Biochemist: The target is a pyrin domain-containing protein from Mormyridae: MTGNSLTDLLLENLKELDDDQLKEFKWKLSHTKYKELKPLSRGQVKHLDRTDLADTMISSYMEVGALEVTLEILKNMTLNDLAGRLKEDLQKCNHIFNLSCFSYKF

The starting binder is a nanobody: EVQLLESGGGEVQPGGSLRLSCAASGFTDSGLYMHWYRQAPGKQREWVSTITYLGLELYAESVKGRFTISRDNAKNTLYLQMSSLRAEDTAVYYCARQDIGAREPGVWGQGTLVTVKP

Computed backbone of the complex, before any changes:
Amino acid sequence: MTGNSLTDLLLENLKELDDDQLKEFKWKLSHTKYKELKPLSRGQVKHLDRTDLADTMISSYMEVGALEVTLEILKNMTLNDLAGRLKEDLQKCNHIFNLSCFSYKF
Amino acid sequence: EVQLLESGGGEVQPGGSLRLSCAASGFTDSGLYMHWYRQAPGKQREWVSTITYLGLELYAESVKGRFTISRDNAKNTLYLQMSSLRAEDTAVYYCARQDIGAREPGVWGQGTLVTVKP
């Protein structure tokens, strides 16, 4: 088993944001369209702490989708060191697409 | 309904290159997750590479730096450029499509055989 779940990875990245950055992140999240998925509304995310925000993003986009949305927002906020680290951490979780692990849960 | 058809497999010498194509038909929207998997004889199917709906490219460690996934949305075609091929890359290669809300691919191609002579 790898050491990190995708949920933990998302929360760790949200924890890297200070309060002003988190406010900007949530604003961008509520103004971003993703294909067949509705954007999260501002009222839905405005008051969420980092943990509840992670849960809400996963509920809306699934784990990999939530991480990809996060990566795009971090790039748009010019937080390129954090975005780069997230991209590398996603590569380390490459086993998540391995069909032989269907019986295991995180 | 989306149907996927791989092509481009064949025999190659170690160190050689091949480009696999996966033509999608019945396509109604630009890609969700598109994947390449491979299965060597007697082994489980294993993940090779993914391109996400926002264009992020992910690779299995065993192929990182040697394989490149890409997509041409105008042609509804997924590609896998393989270089520096090794005997262990010998397998049937499958493309697969996965909806963003699914835990695993829902549509698979029939596969194309790549043989790297030892």

How does it sit?

Structural biologist: All three binding loops, the CDRs, touch the target. With each chain numbered sequentially, the binder's Tyr33 in CDR1 rests on target Val64, while its His35, Trp47 and Thr50 gather around target Phe97. CDR2 reaches the target's Tyr34–Lys35 loop and the helix bearing Glu68 and Glu72. CDR3 meets target Leu37 and Met62. Every structure and change in binding here is a prediction, not a measurement.

Biochemist: The opening round swaps threonine 50 to isoleucine and tyrosine 53 to aspartate, both in CDR2. What happens?

Structural biologist: The variant scores level with the start, which remains the current lead. The pose shifts, and position 50 gives up target Phe97 to graze Val64. Asp53 loses the ring's contact with target Tyr34 but stays against Lys35 and adds a backbone hydrogen bond to it, perhaps in compensation.

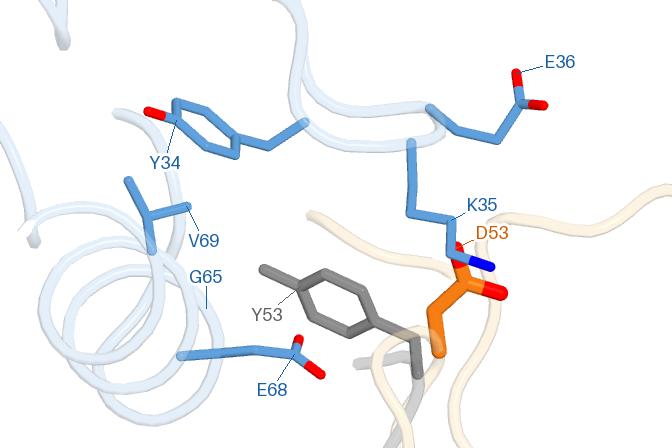
Tyrosine 53 to aspartate near target Tyr34 and Lys35, with the old side chain gray, the new one orange and target residues blue. In every panel, a dashed line is a polar contact in that particular model; the text goes by what most predictions agree on, which may be fewer bonds.

Biochemist: And tyrosine 53 to histidine with leucine 54 to histidine?

Structural biologist: The pair is predicted to be harmless, but isn't kept. His53 retains target Tyr34 and Lys35, and His54 hydrogen-bonds to target Glu68 and Glu72, where leucine simply nestled. The binder also shifts, gaining contact with target Phe102 and losing some with Phe97, so the changes may cancel.

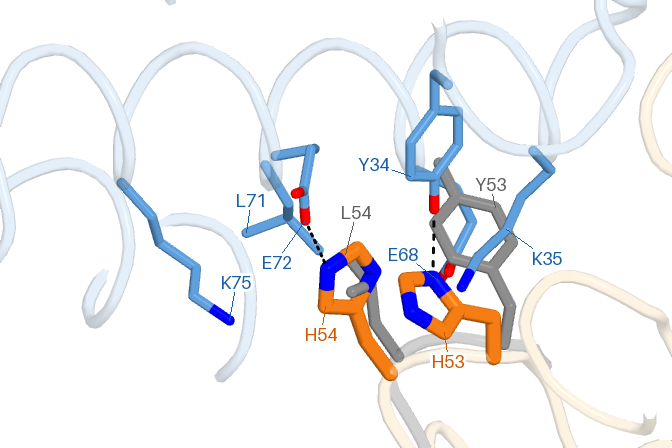
Tyrosine 53 to histidine and leucine 54 to histidine near target Tyr34, Glu68 and Glu72, with the old binder overlaid on the new pose.

Biochemist: What about glycine 101 to phenylalanine, in CDR3?

Structural biologist: That is predicted to strengthen binding greatly, and becomes the current lead. Glycine only brushes target Met62, whereas the new ring lies against target Leu37, plausibly burying nonpolar surface that glycine cannot cover. Elsewhere, binder Leu58 gains contact with target Leu90.

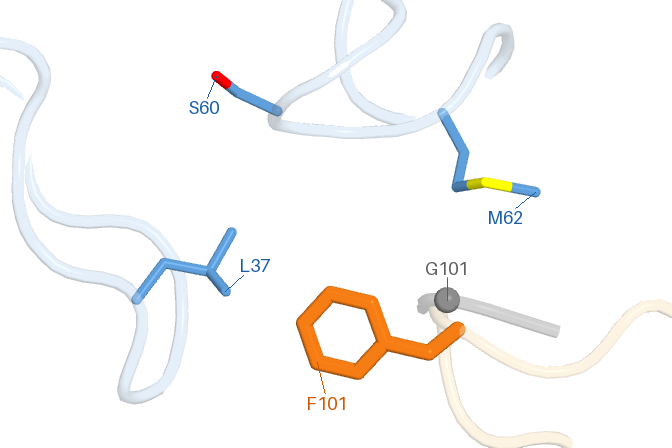
Glycine 101 to phenylalanine beside target Leu37, Ser60 and Met62.

Biochemist: Next, threonine 50 to arginine with isoleucine 100 to leucine?

Structural biologist: It scores far below the current lead. Thr50 had touched target Phe97, and CDR3's Ile100 target Tyr34, but the variant cannot be placed reliably. A long, charged arginine may fit poorly beside Phe97, though neither swap is tested alone.

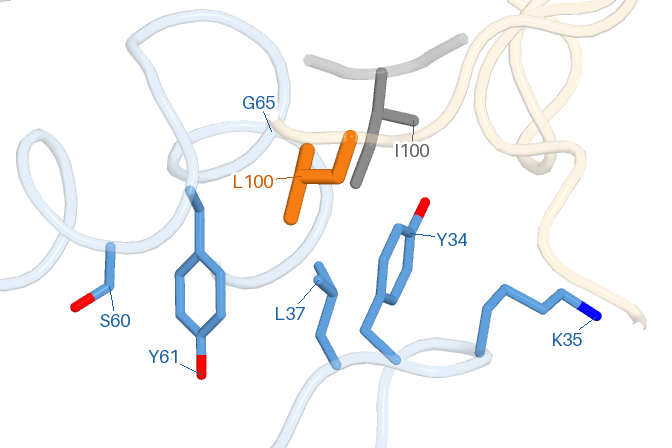
Isoleucine 100 to leucine near target Tyr34, Lys35 and Leu37.

Biochemist: How does glutamate 57 to isoleucine fare, in CDR2?

Structural biologist: It ties in silico and isn't adopted. Either residue hydrogen-bonds to target Gln91 through its backbone, which may be why the side chain matters little.

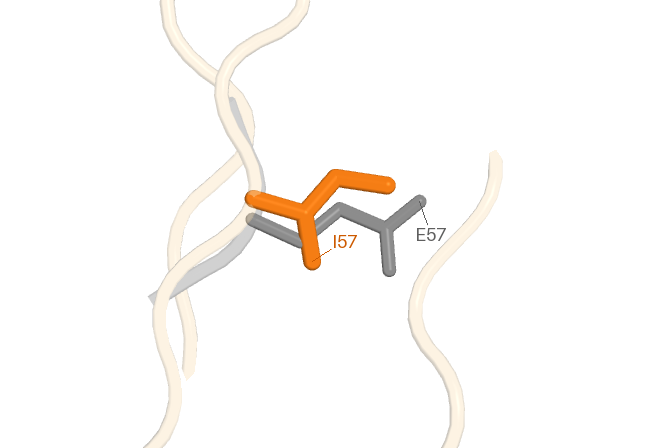
Glutamate 57 to isoleucine, with no target residue near enough to draw.

Biochemist: Threonine 52 to glutamate with leucine 54 to tryptophan?

Structural biologist: Together they are predicted to be very harmful, and no dependable pose emerges. In the current lead, Thr52 hydrogen-bonds to target Glu68, and Leu54 fits among target Tyr34, Glu68, Val69 and Glu72. The new glutamate could repel Glu68, and tryptophan could overfill the leucine's space.

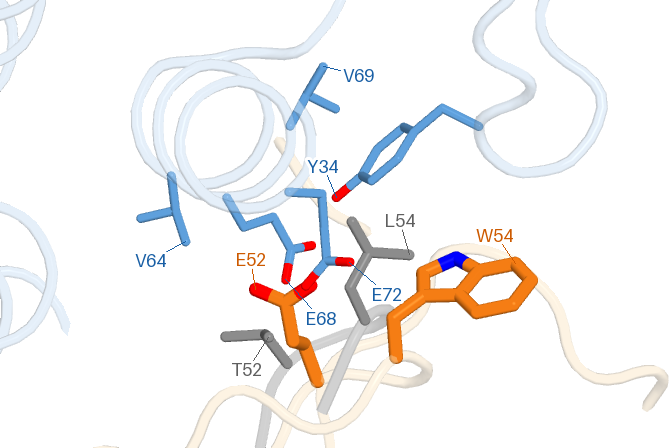
Threonine 52 to glutamate and leucine 54 to tryptophan, overlaid on the earlier pose near target Glu68, Val69 and Glu72.

Biochemist: What comes of tyrosine 53 to glutamate and leucine 54 to arginine?

Structural biologist: That variant underperforms in silico. Arg54 forms a salt bridge with target Glu72 but loses leucine's contact with Val69. Glu53 still touches target Lys35, yet loses Tyr34 and the hydrogen bond to the Lys35 backbone. The new charge pair apparently doesn't repay those losses.

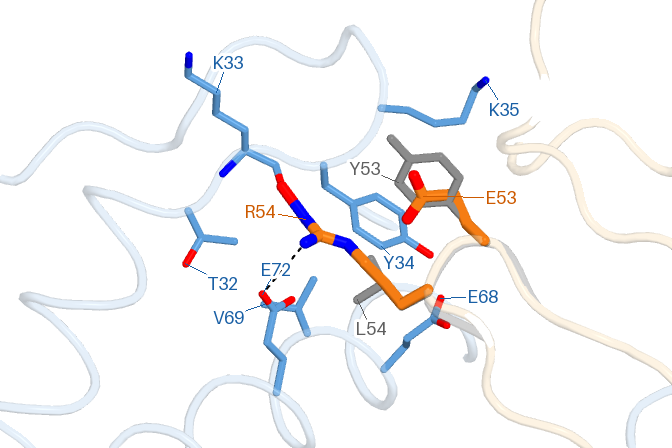
Tyrosine 53 to glutamate and leucine 54 to arginine near target Tyr34, Lys35 and Glu72.

Biochemist: Now methionine 34 to threonine, in CDR1, with glutamate 57 to isoleucine again?

Structural biologist: This scores above the current lead, and both swaps carry forward. Binder position 34 has no lasting target contact before or after, and Ile57 keeps the backbone bond to target Gln91. Binder Tyr33, however, gains contact with target Phe97. Since Ile57 alone changed little, Thr34 may be repositioning its neighbour, though the gain could require both swaps.

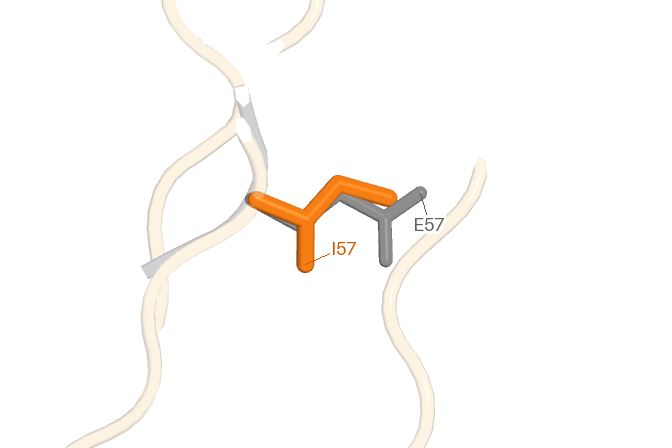
Glutamate 57 to isoleucine, with no target residue within drawing range.

Biochemist: And glycine 31 to leucine, in CDR1, with tyrosine 53 to alanine?

Structural biologist: They are predicted to weaken binding. Leu31 reaches target Glu36 and Leu37 but loses glycine's backbone bond to Lys35, while Ala53 only skims the surface. Binder Asp99 and Ile100 also lose contacts with that target loop, suggesting a poorer fit despite some new contacts from CDR2.

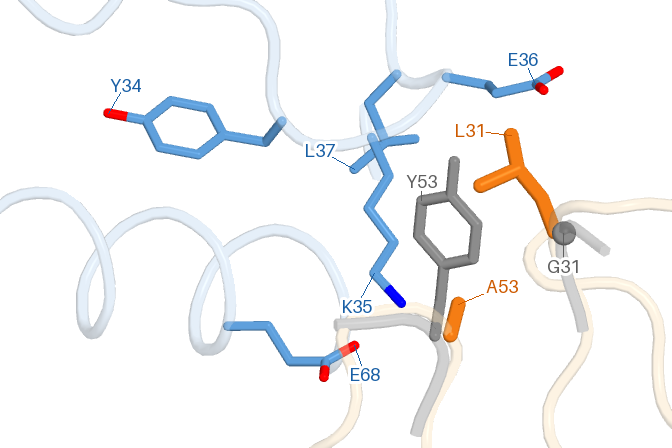
Glycine 31 to leucine and tyrosine 53 to alanine along target Tyr34, Lys35, Glu36 and Leu37.

Biochemist: Glycine 106 to alanine, in CDR3?

Structural biologist: It is predicted to be harmless, and the current lead stands. Neither residue steadily touches the target, so the added methyl group probably has little to act on.

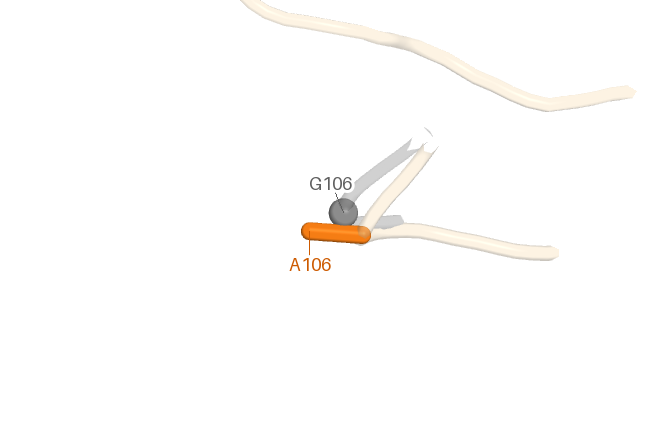
Glycine 106 to alanine, with no target residue close enough to show.

Biochemist: What does a round with isoleucine 57 to glutamate and phenylalanine 101 to glycine give?

Structural biologist: Restoring those starting residues scores below the current lead. Position 57 keeps its backbone bond, but the ring that now covers target Leu37 and Met62 is gone. Binder Tyr33 also loses target Phe97, and binder Asp99 its salt bridge to target Lys35. That fits phenylalanine's earlier benefit, although position 57 may contribute.

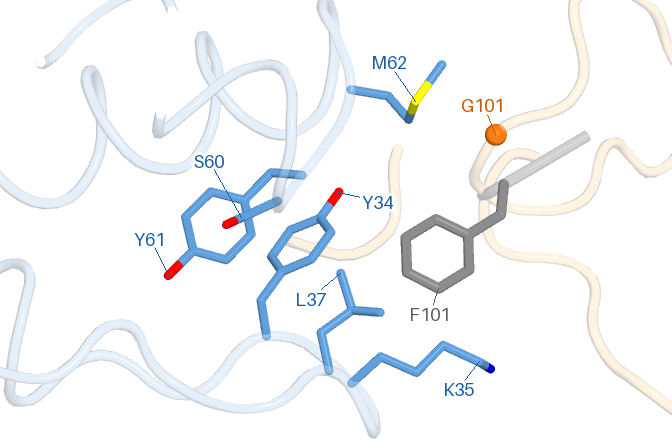
Phenylalanine 101 to glycine near target Leu37 and Met62.

Biochemist: And isoleucine 57 to serine with phenylalanine 101 to valine?

Structural biologist: This pair is predicted to be harmful. Ser57 preserves the backbone bond to target Gln91, while Val101 misses target Leu37 and hardly reaches Met62. Valine is hydrophobic but may be too short, though the serine's share is unknown.

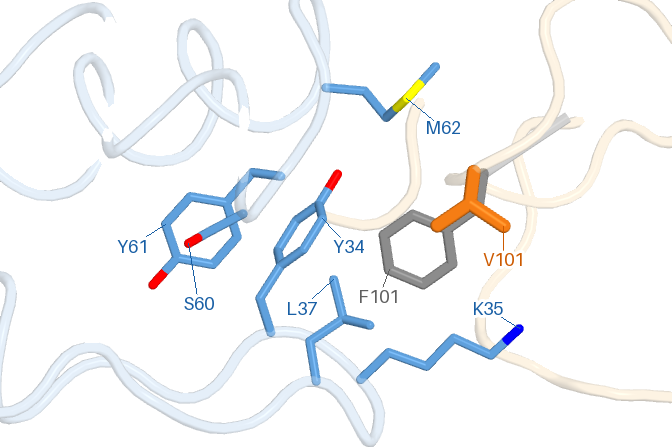
Phenylalanine 101 to valine near target Leu37 and Met62.

Biochemist: How about arginine 103 to tyrosine, in CDR3?

Structural biologist: It scores about the same and is set aside. Arginine only grazes target Met62, Phe102 and Phe106, whereas tyrosine settles against Met62. The contacts don't explain why that closer fit earns nothing.

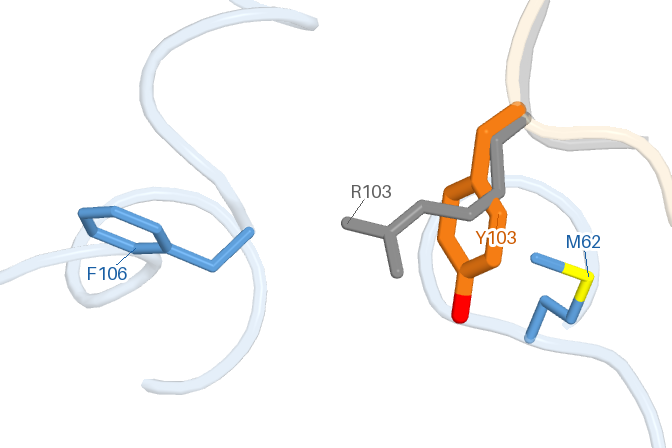
Arginine 103 to tyrosine beside target Met62 and Phe106.

Biochemist: In the same loop, isoleucine 100 to arginine and proline 105 to glutamate?

Structural biologist: Predicted binding is essentially unchanged, and neither is kept. Arg100 loses isoleucine's contacts with target Tyr34 and Lys35, and binder position 105 trades a faint touch on target Leu99 for one on target Lys105. Contacts come and go elsewhere, and gains such as binder Leu32 meeting target Tyr34 may compensate.

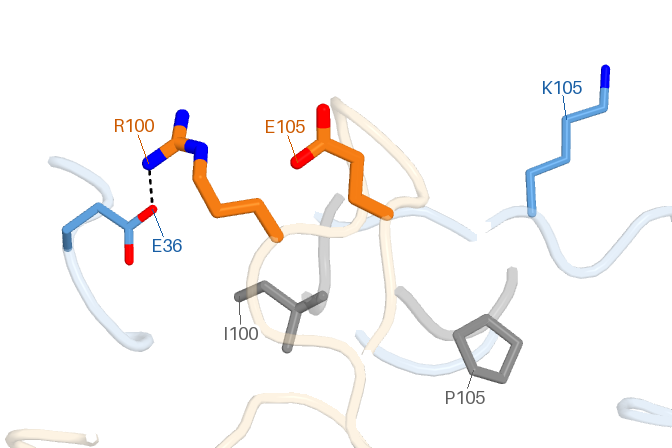
Isoleucine 100 to arginine and proline 105 to glutamate near target Glu36 and Lys105, with the old binder overlaid on the new pose.

Biochemist: What of glycine 31 to tyrosine with leucine 54 to glutamate?

Structural biologist: It underperforms badly in silico, leaving no trustworthy pose. Gly31 had made a backbone bond to target Lys35, which a bulky ring might disturb. Glu54 would put negative charge where leucine lay against target Glu68 and Glu72. Either could be responsible.

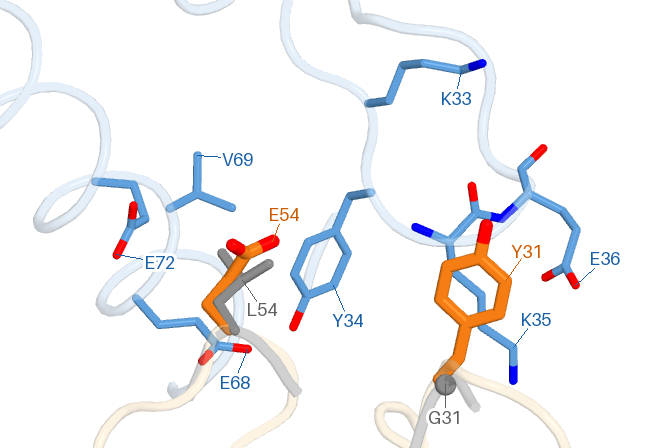
Glycine 31 to tyrosine and leucine 54 to glutamate, overlaid on the earlier pose near target Lys35, Glu68 and Glu72.

Biochemist: Glutamine 98 to tyrosine and isoleucine 100 to asparagine, both in CDR3?

Structural biologist: These score below the current lead. Gln98 had brushed target Phe97, and Tyr98 instead leans on target Phe102. Asn100 lets go of target Tyr34 and Lys35. The Arg100 variant lost those too without penalty, so that loss alone is an incomplete explanation.

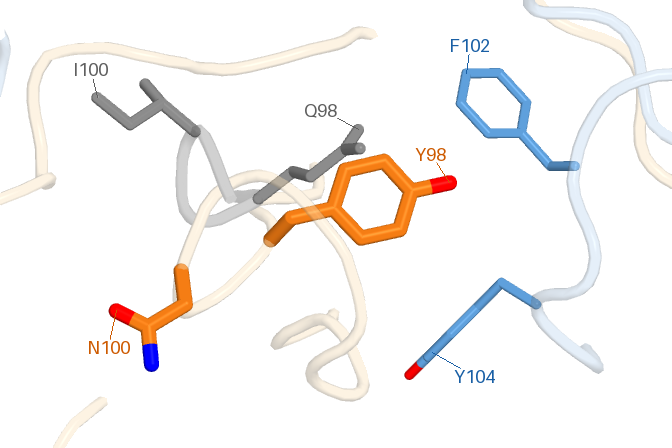
Glutamine 98 to tyrosine and isoleucine 100 to asparagine with target Phe102 and Tyr104, the old binder overlaid on the new pose.

Biochemist: And leucine 58 to glutamate, in CDR2?

Structural biologist: That single swap is predicted to weaken binding sharply, and the binder finds no convincing placement. Leu58 had rested against target Leu90 and Gln91. A carboxylate there would probably sacrifice hydrophobic contact and be costly to shield from water.

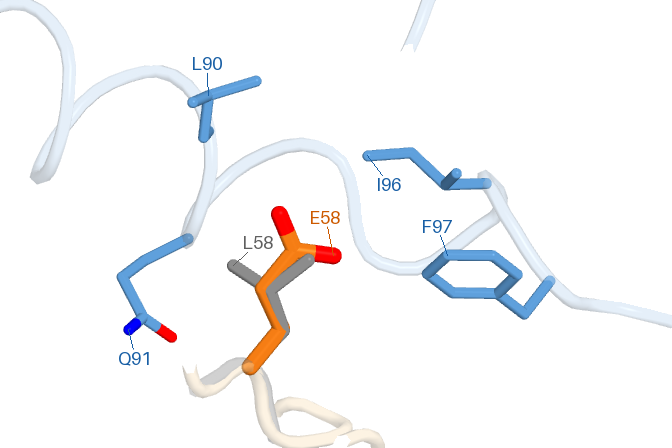
Leucine 58 to glutamate, overlaid on the earlier pose near target Leu90, Gln91 and Phe97.

Biochemist: What about leucine 32 to tyrosine in CDR1, with alanine 102 to arginine in CDR3?

Structural biologist: The pair outperforms the current lead in silico, and both are kept. Neither new residue steadily touches the target; previously, Ala102 just grazed target Met62. Binder Tyr53 rearranges, leaving target Tyr34 for Leu37 and a hydrogen bond to the Glu36 backbone, while binder Asp99 loses its salt bridge. The benefit seems indirect, and can't be assigned to either swap.

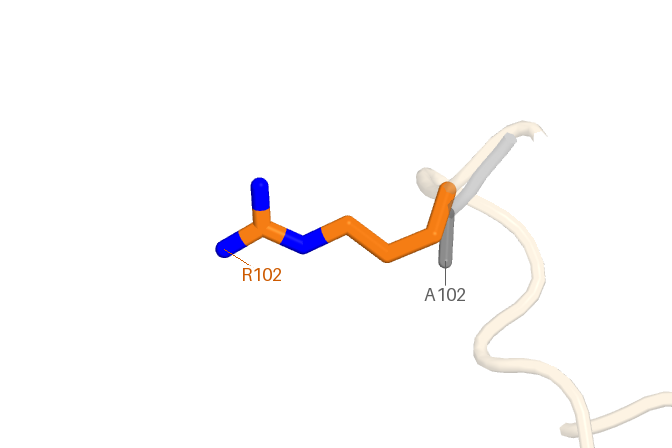
Alanine 102 to arginine, with no target residue near enough to appear.

Biochemist: Which design comes out best overall?

Structural biologist: That one, which scores far above the start: EVQLLESGGGEVQPGGSLRLSCAASGFTDSGYYTHWYRQAPGKQREWVSTITYLGLILYAESVKGRFTISRDNAKNTLYLQMSSLRAEDTAVYYCARQDIFRREPGVWGQGTLVTVKP

It carries leucine 32 to tyrosine, methionine 34 to threonine, glutamate 57 to isoleucine, glycine 101 to phenylalanine and alanine 102 to arginine.

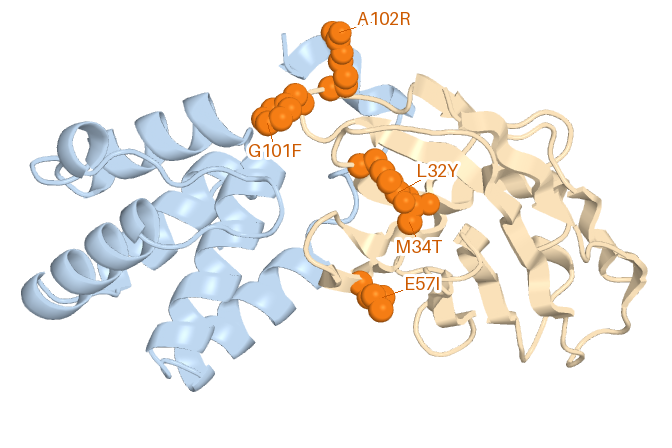
The whole final complex, with the target pale blue, the binder pale orange and side chains that differ from the start as orange spheres.

Biochemist: So what does this target want from a binder?

Structural biologist: The predictions favor largely uncharged, close-fitting surfaces. In the final model, binder Tyr33, His35, Trp47, Thr50 and Gln98 surround target Phe97, with framework residues also covering target Leu99. In CDR2, they favor a small hydrogen-bonding residue at 52 for target Glu68, a ring at 53 along the Lys35 loop, a medium-sized residue such as leucine at 54, and hydrophobic leucines at 56 and 58 against target Leu90. Position 53 has some latitude, since early variants tolerate histidine and even aspartate, and position 57 contributes its backbone.

In CDR3, phenylalanine at 101 gives the clearest single predicted gain, initially by reaching target Leu37. It isn't among the final model's steady contacts, though, so it may also shape the loop.

The firmest thing to avoid is glutamate at binder position 58. Paired swaps also argue, less directly, against acids at 52 or 54 facing the target's glutamates, tryptophan or arginine at 54, arginine at 50, bulk at 31 and a small residue at 101.